The binder covers a patch of short helices, strands and exposed loops, where nonpolar and charged side chains lie close together. This surface belongs to a bacteriocin-processing C39 peptidase from an unclassified Hydrogenobaculum, and the sequence used may be a single domain of it. All structures and effects described here are predictions from a model, and none has been checked by experiment.

Target sequence: MKRIIFATIFIIFLSYGGQFCSHLNVTFIKQKENLCGPVAVEEILMFYKDKKPFNNIVKAVYTPSIEESLITDIQDYFEKEGFKTKYIRSINAIKHQIKKCRPVIALLDMGNFLVSIPHYVVITGFNEKGFFMNDGYKKDRFMSFKDFKKRFKSMGNVALVAYKENK

Starting design, an 89-residue minibinder: MIKKAILRFLAHQMTRNNPVVENNPGDPDFSLSDDEEDETFAEAKILYEIVKKLLKKAKDPDDKKLLKKLAKYYEKYIRYQRRRRRRRR

Predicted complex (target, then binder):
């Protein structure tokens, strides 16, 4: 009894005080056309070693009439594929998920004050100054928290994490 | 063309208004404030009525398909908010 309790406490202590992730190795996929949503989905799938045919992802999450992907279709796709999903709305919540070794899909405004350009990115890591992300054009592009907050707020502070329970 | 911009606007506002969030035990609280939730809920009810009116007028099958999807998501959010607010009693 004392050995089992001690081992349980020791395991809990190691888990609580263990390491956390600050940067994830997410495969970069160069974006074609207006397919940033499907690209973000494929990058998450590849991170979990669950690659799917890209055309099937496009069929599921791309909406031609608006030339964009709905984040709710992205969520529905991941849940159909057996992932757990959660919406998150702050920089601190995104960091929390990255610390759990989960890449995060975020919707950013990559436009300017004259024109809004909705764009999905995959957050791959952070440091004390900002996030790293695959933005469809560059792997691990750096963006300061100040710039990120502005672009994120412009799109309504919407991010999605999709993950497998045991990963 | 004008329809695309309107459809994009409604889809974007649905994204702002519709993500249902439940915190896991131990996660930081990242929900909207009570005032922000009240404003989001009020806006969603208005936008839902607009989506329903546009759906009645829509002729293009792709526009109808998108508007039906938006209506479903707005309705789901509104039902969630009504149920949650009753439980606060």
């Amino acid at each position: 009894m004392k050995r089992i309790i001690f081992a349980t406490i020791f395991i809990i202590f190691l888990s609580y005080g263990g390491q956390f992730c600050s940067h994830l190795n997410v495969t970069f996929i160069k974006q074609k056309e207006n397919l940033c949503g499907p690209v973000a989905v494929e990058e998450i799938l590849m991170f979990y070693k669950d690659k799917k045919p890209f055309n099937n992802i496009v069929k599921a999450v791309y909406t031609p009439s608006i030339e964009e992907s709905l984040i709710t279709d992205i969520q529905d796709y991941f849940e159909k594929e057996g992932f757990k999903t959660k919406y998150i709305r702050s920089i601190n919540a995104i960091k929390h998920q990255i610390k759990k070794c989960r890449p995060v899909i975020a919707l950013l405004d990559m436009g300017n004050f004259l024109v809004s350009i909705p764009h999905y990115v995959v957050i791959t890591g952070f440091n004390e100054k900002g996030f790293f992300m695959n933005d469809g054009y560059k792997k691990d592009r750096f963006m300061s928290f100040k710039d990120f907050k502005k672009r994120f707020k412009s799109m309504g502070n919407v991010a999605l994490v999709a993950y497998k329970e045991n990963k | 063309m004008i329809k695309k911009a309107i459809l994009r606007f409604l889809a974007h506002q649905m994204t702002r208004n519709n993500p249902v969030v439940e915190n896991n035990p131990g996660d930081p609280d990242f929900s909207l404030s009570d005032d922000e939730e009240d404003e989001t809920f009020a806006e969603a009810k208005i936008l839902y009525e607009i989506v329903k009116k546009l759906l009645k007028k829509a002729k293009d099958p792709d526009d109808k398909k998108l508007l039906k999807k938006l209506a479903k998501y707005y309705e789901k959010y509104i039902r969630y908010q009504r149920r949650r607010r009753r439980r606060r009693r």

Each step mutates the parent, meaning the best design so far, and is compared with it. Mutations always refer to the binder.

## Step 1: L7V

Binder Leu7, in helix 1, only grazes target Ile66. Shortening it to valine is predicted to be strongly deleterious, and the variant has no reliable bound pose. So light a contact hardly explains the loss, although the longer side chain may help support the helix.

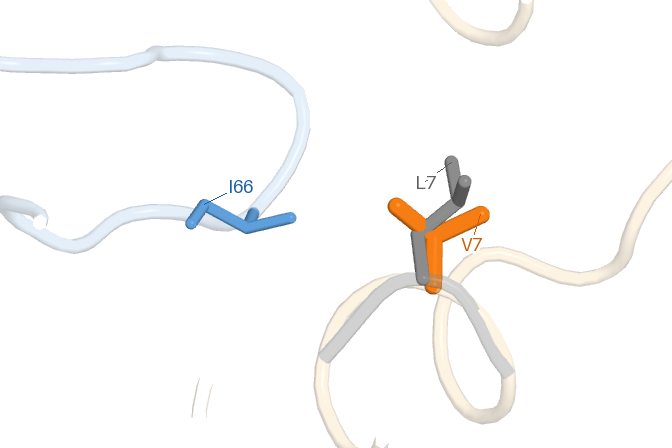
L7V near target Ile66, with the old side chain in gray, the new one in orange and the target's residues in blue. These views use one predicted model apiece and draw its polar contacts as dashes; the discussion ignores those that don't recur across predictions.

## Step 2: R8A

Binder Arg8, also in helix 1, packs against target Ile66, hydrogen-bonds to its backbone and forms a salt bridge with target Glu68. With alanine here, predicted binding is much weaker. The model no longer places the binder with confidence, probably because a methyl group supplies neither the reach nor the charge that this acidic loop calls for.

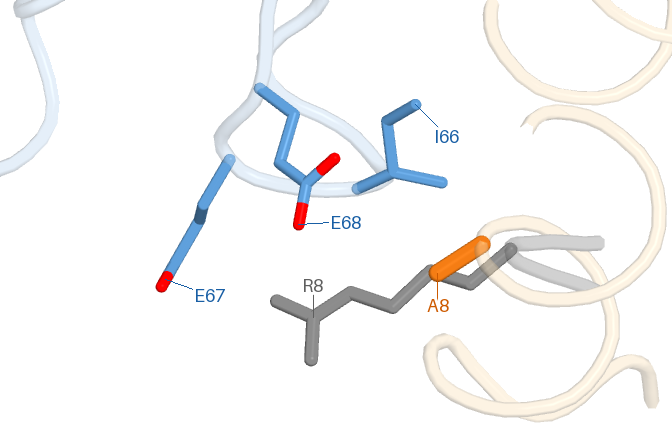
R8A beside target Ile66, Glu67 and Glu68.

## Step 3: R8P+H12F

Proline replaces Arg8, with its links to target Ile66 and Glu68, and phenylalanine replaces binder His12, which has no consistent target contact. The pair is expected to hurt badly. No dependable pose emerges. Proline lacks arginine's polar group and tends to break helices, which could be explanation enough, but the effect of Phe12 cannot be separated out.

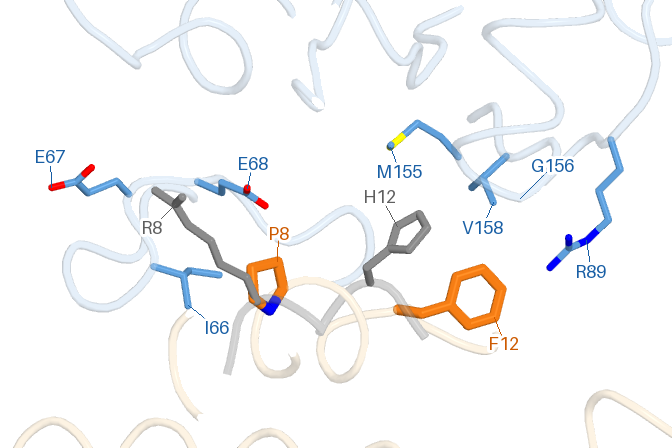
R8P+H12F laid onto the parent's pose, with target residues including Ile66, Glu68 and Met155.

## Step 4: R8H

Histidine takes the place of the arginine that bonds to the target's Ile66 backbone and Glu68 side chain. The variant is predicted to bind far more weakly, and its placement is uncertain. Histidine can form hydrogen bonds, but it is shorter and mostly uncharged at neutral pH, so it probably cannot do the same job.

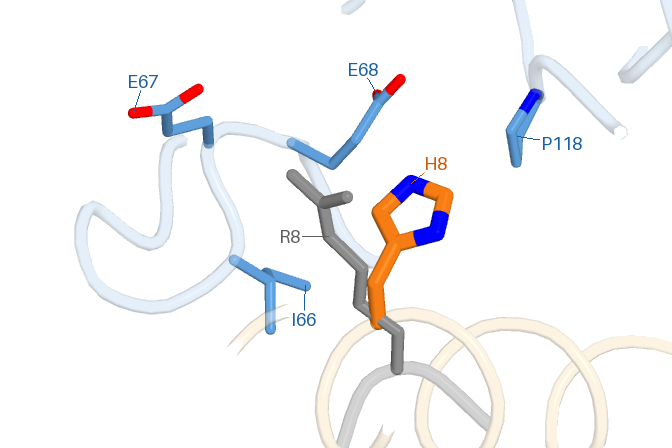
R8H with target Ile66, Glu67, Glu68 and Pro118.

## Step 5: R8Y+L66N

Arg8, bound to the target's acidic loop, becomes tyrosine, while binder Leu66, which rests against target Thr63 from helix 3, becomes asparagine. Predicted binding is much weaker, with no well-defined pose. One mutation removes a positive charge and the other a nonpolar contact, and either or both could be responsible.

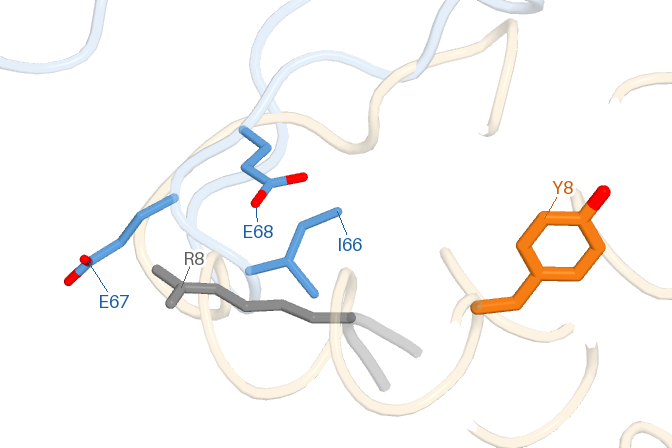
R8Y laid onto the parent's pose, beside target Ile66, Glu67 and Glu68.

## Step 6: A11G+L66E

Binder Ala11 in helix 1 brushes target Ile66 and Leu70, and binder Leu66 lies against target Thr63. Changing them to glycine and glutamate is predicted to be deleterious. The complex cannot be modelled with confidence. Glycine may loosen the helix, and glutamate may fit poorly into a largely nonpolar spot near target Asp73, but their shares are unknown.

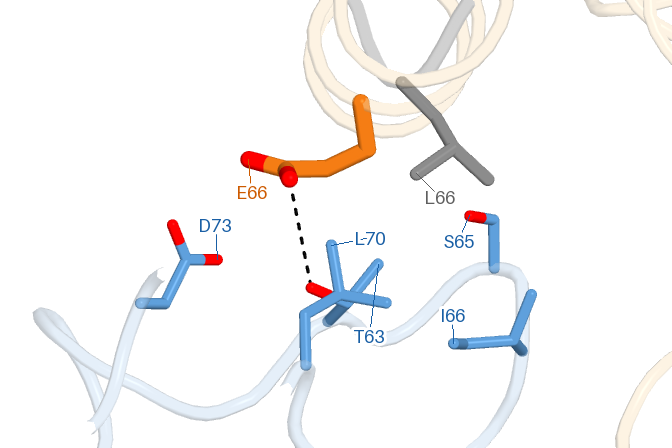
L66E among target Thr63, Ser65, Ile66, Leu70 and Asp73.

## Step 7: L7I+E22D

Both mutations affect marginal contacts from helix 1, those of Leu7 with target Ile66 and of Glu22 with target Lys86. Together they are predicted to be neutral, and the parent is retained.

Neither new residue touches the target consistently, and the pose shifts. Binder Ala11 gains packing with target Ile66, and binder Asn18 reaches target Val158 and the Met155 backbone. The salt bridges from binder Lys4 and Arg8 to target Glu67 and Glu68 are lost, as is the contact between binder Thr15 and target Ile71. These changes may roughly cancel. Unlike valine, isoleucine keeps leucine's volume, which may be why it is tolerated here.

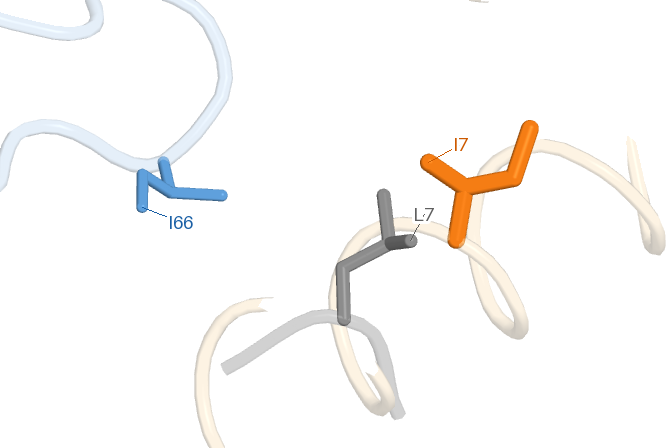
L7I near target Ile66.

## Step 8: N23S

Binder Asn23, in the loop after helix 1, makes no lasting contact with the target. Serine at this position is predicted to be beneficial, and the variant becomes the parent.

Ser23 also stays clear of the target, so the effect is presumably indirect, perhaps through the shape of the loop. Binder Asp27 trades a hydrogen bond to target His96 for bonds to the backbone of target Arg89 and Ser90, and binder Lys4 now packs against target Glu67. Binder Thr15 and Val21 lose their contacts with target Ile71 and Tyr87, respectively.

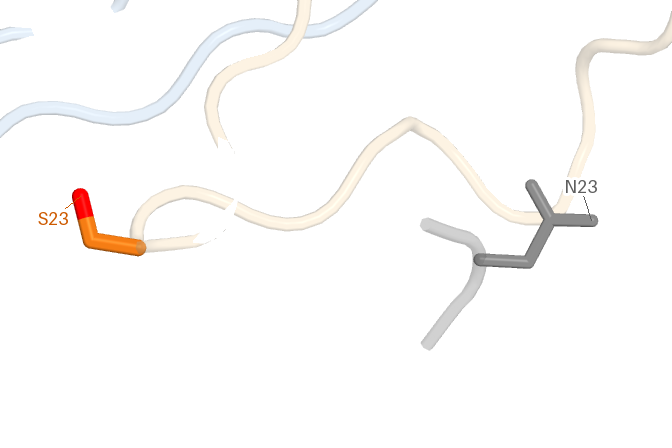
N23S with the old binder laid onto the new pose, and no target residue close enough to be drawn.

## Step 9: D29E+K69F

Binder Asp29 in the loop touches target Asn92, and binder Lys69 in helix 3 packs and forms a salt bridge with target Asp73. Replacing them with glutamate and phenylalanine is expected to hurt severely. No reliable pose is found. Phenylalanine cannot pair with an acid, which is a plausible cause, though the longer side chain at 29 may contribute.

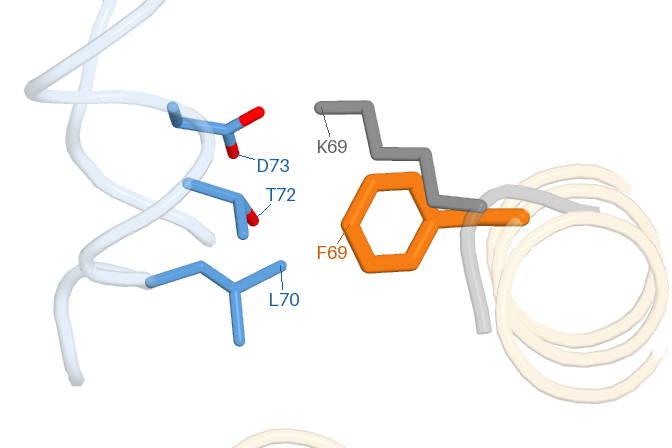
K69F laid onto the parent's pose, with target Leu70, Thr72 and Asp73.

## Step 10: H12K

His12 in helix 1 has no regular partner on the target. Lysine leaves predicted binding essentially unchanged and is not carried forward. It does reach target Met155, but this contact from a flexible side chain apparently adds little.

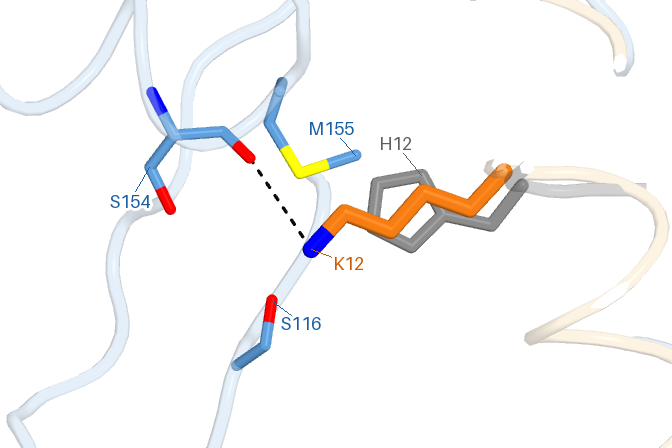
H12K with target Ser116, Ser154 and Met155.

## Step 11: K4M

Near the start of helix 1, binder Lys4 lies against target Ile66 and Glu67 and forms a salt bridge with the latter. The methionine variant is predicted to bind much more weakly and lacks a trustworthy pose. Methionine is similar in length but uncharged, which suggests that nonpolar packing alone is not enough here.

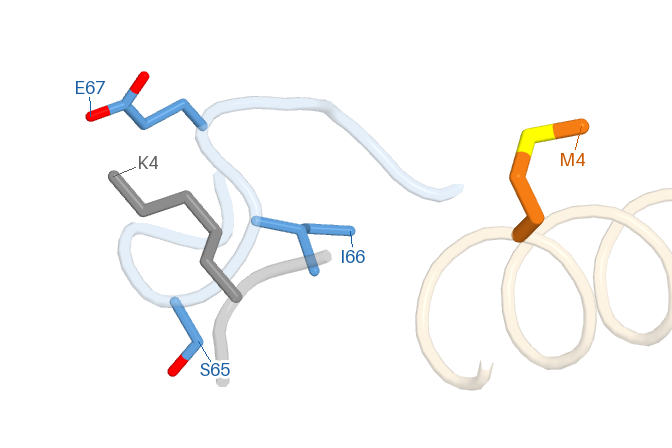
K4M laid onto the parent's pose, beside target Ser65, Ile66 and Glu67.

## Step 12: R8A+P25V

In the current parent, Arg8 packs against target Ile66 and Glu68, bonds to the backbone of the first and pairs with the charge of the second. Binder Pro25 in the loop has no stable target contact. The combination is predicted to be highly deleterious, leaving the pose unresolved. R8A alone had a similar effect in step 2, so little can be concluded about Val25.

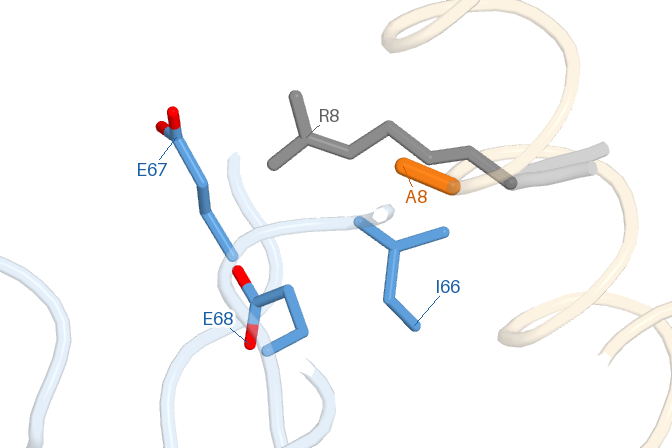
R8A next to target Ile66, Glu67 and Glu68.

## Step 13: N18Y

Binder Asn18, late in helix 1, does not consistently touch the target in the parent. With tyrosine here, predicted binding is much stronger, and this design becomes the parent.

Tyr18 packs against target Thr72. Binder Arg16 also gains contact with target Met155, and binder Pro19 and Glu22 with target Tyr87. The large ring probably spans a gap that asparagine leaves open, helping this end of the helix settle onto the target.

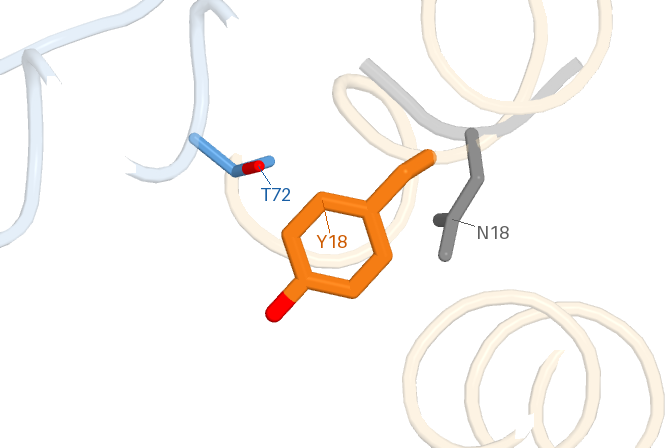
N18Y beside target Thr72.

## Step 14: L66Q

Glutamine replaces binder Leu66, the helix 3 residue that sits against target Thr63. This mutation is expected to hurt greatly, and the binder's position becomes uncertain. Because it is made alone, it points to a need for nonpolar packing at this site, consistent with the asparagine and glutamate variants of steps 5 and 6.

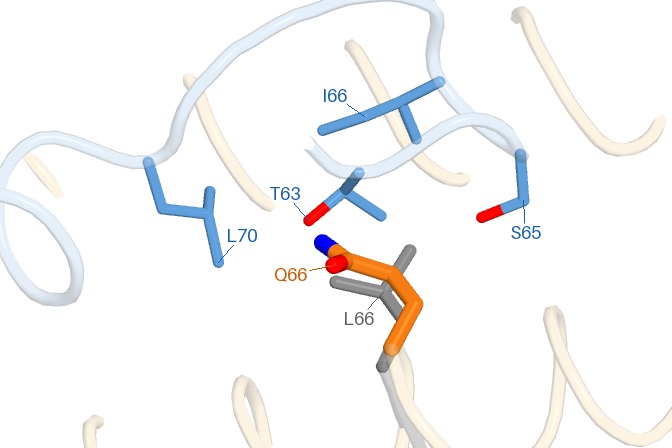
L66Q among target Thr63, Ser65, Ile66 and Leu70.

## Step 15: D27Y+F30Y

Two binder loop residues become tyrosine. Asp27 hydrogen-bonds to target Arg89 and Ser90 and packs against the former, while Phe30 rests on target Arg89 and Asn157. The pair is predicted to be neutral and is not adopted.

Tyr27 only skims Arg89 and Ser90, whereas Tyr30 keeps the phenylalanine's contacts. The hydrogen bonds of Asp27 therefore seem dispensable, unless Tyr30 makes up for their loss.

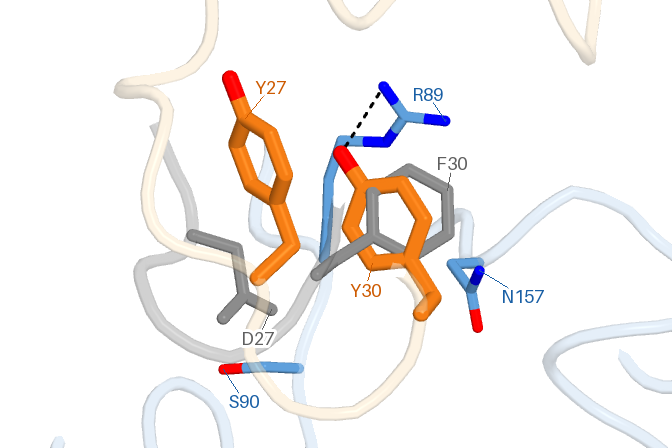
D27Y+F30Y with target Arg89, Ser90 and Asn157, and the old binder laid onto the new pose.

## Step 16: L7I+R8K

Leu7 lightly touches target Ser65 and Ile66. Arg8 now forms salt bridges with both target Glu67 and Glu68, alongside its packing and its bond to the Ile66 backbone. With isoleucine and lysine in their places, the design is predicted to bind far more weakly.

Ile7 has no persistent contact. Lys8 keeps the Ile66 packing and the Glu68 salt bridge but loses the backbone bond and the Glu67 bridge. Binder Thr15 moves from target Val158 to Ile71, and binder Arg16 and Asp27 lose bonds to the backbone of target Ser154 and Ser90, respectively. Since L7I was tolerated alongside E22D, lysine is the likelier cause, though it is not tested alone. Its amine probably cannot engage as many partners as arginine's broad guanidinium group.

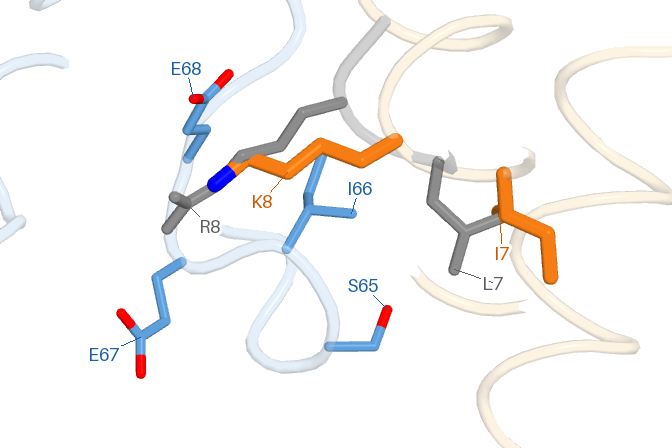
L7I+R8K with target Ser65, Ile66, Glu67 and Glu68.

## Step 17: F30Y+D62Y

Binder Phe30 lies against target Arg89 and Asn157, and binder Asp62 in helix 3 hydrogen-bonds through its backbone to target Ser65. Tyrosine at both positions is expected to help, and both mutations pass into the new parent.

Tyr30 keeps the same partners. Tyr62 preserves the backbone bond and adds packing against target Pro64, while binder Asp29 gains a hydrogen bond to target Asn92. Aromatic rings pack well on proline, which offers a plausible explanation, but neither mutation is tested alone.

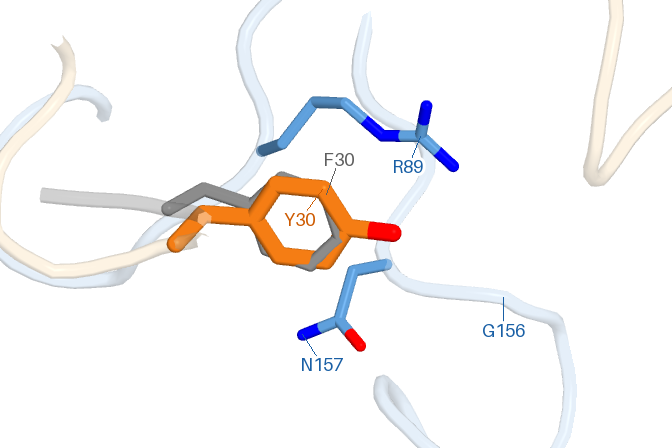
F30Y with target Arg89, Gly156 and Asn157.

## Step 18: N24L

Binder Asn24 is a loop residue without a sustained target contact. Leucine here is predicted to be strongly deleterious. It makes no sustained contact either, yet binder Thr15 and Pro19 lose target Val158, and binder Glu22 loses target Tyr87. The cause is probably indirect, with asparagine perhaps supporting a loop shape that seats the end of helix 1.

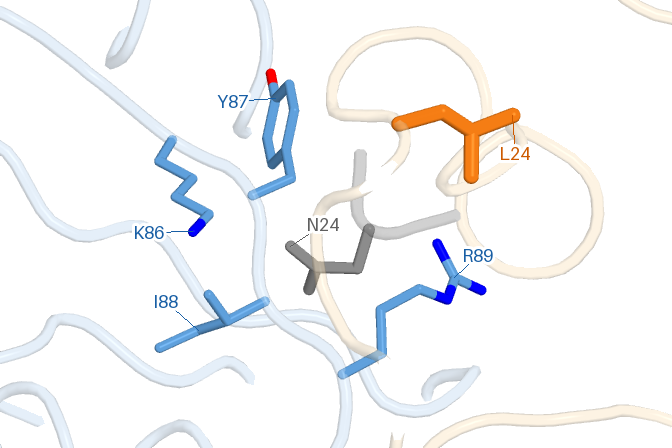
N24L with target Lys86, Tyr87, Ile88 and Arg89.

## The final design

The best design comes from step 17 and carries N18Y+N23S+F30Y+D62Y. It is predicted to bind much more tightly than the starting design, and its interface is modelled with confidence.

Final sequence: MIKKAILRFLAHQMTRNYPVVESNPGDPDYSLSDDEEDETFAEAKILYEIVKKLLKKAKDPYDKKLLKKLAKYYEKYIRYQRRRRRRRR

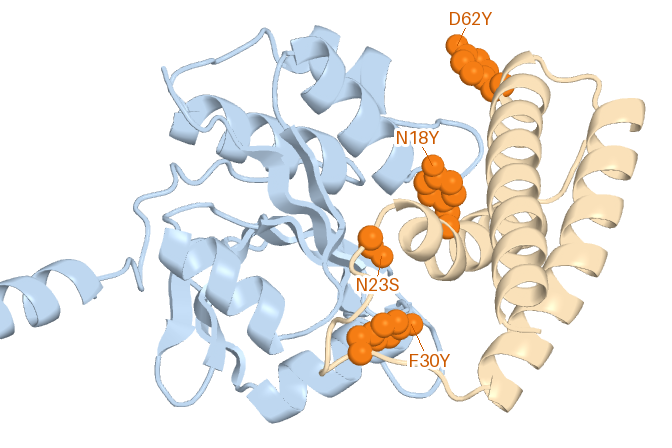
The whole final complex, with the target in pale blue, the binder in pale orange and the side chains that differ from the start as orange spheres.

## What the target wants from a binder

The predictions favor positive charge from helix 1 against the target's Ile66–Glu68 loop, with lysine at binder position 4 and arginine at 8. Every variant that replaces either residue is predicted to bind much more weakly, including the one with lysine at 8. Farther along the helix, they favor tyrosine at 18 against target Thr72, with binder Thr15, Pro19 and Glu22 seated on target Val158 and Tyr87.

On helix 3, they favor nonpolar leucine at 66 against target Thr63 and Leu70. Evidence from paired mutations also supports, less firmly, lysine at 69 opposite target Asp73 and tyrosine at 62 on target Pro64. In the binder's loop, an aromatic ring at 30 covers target Arg89 and Asn157, while positions 12 and 27 appear more permissive.

The changes to avoid are loss of charge at binder positions 4 or 8, polar side chains at 66, valine at 7 and leucine at 24. Residues with little or no target contact can still matter, as the predicted preferences for serine at 23 and asparagine at 24 show.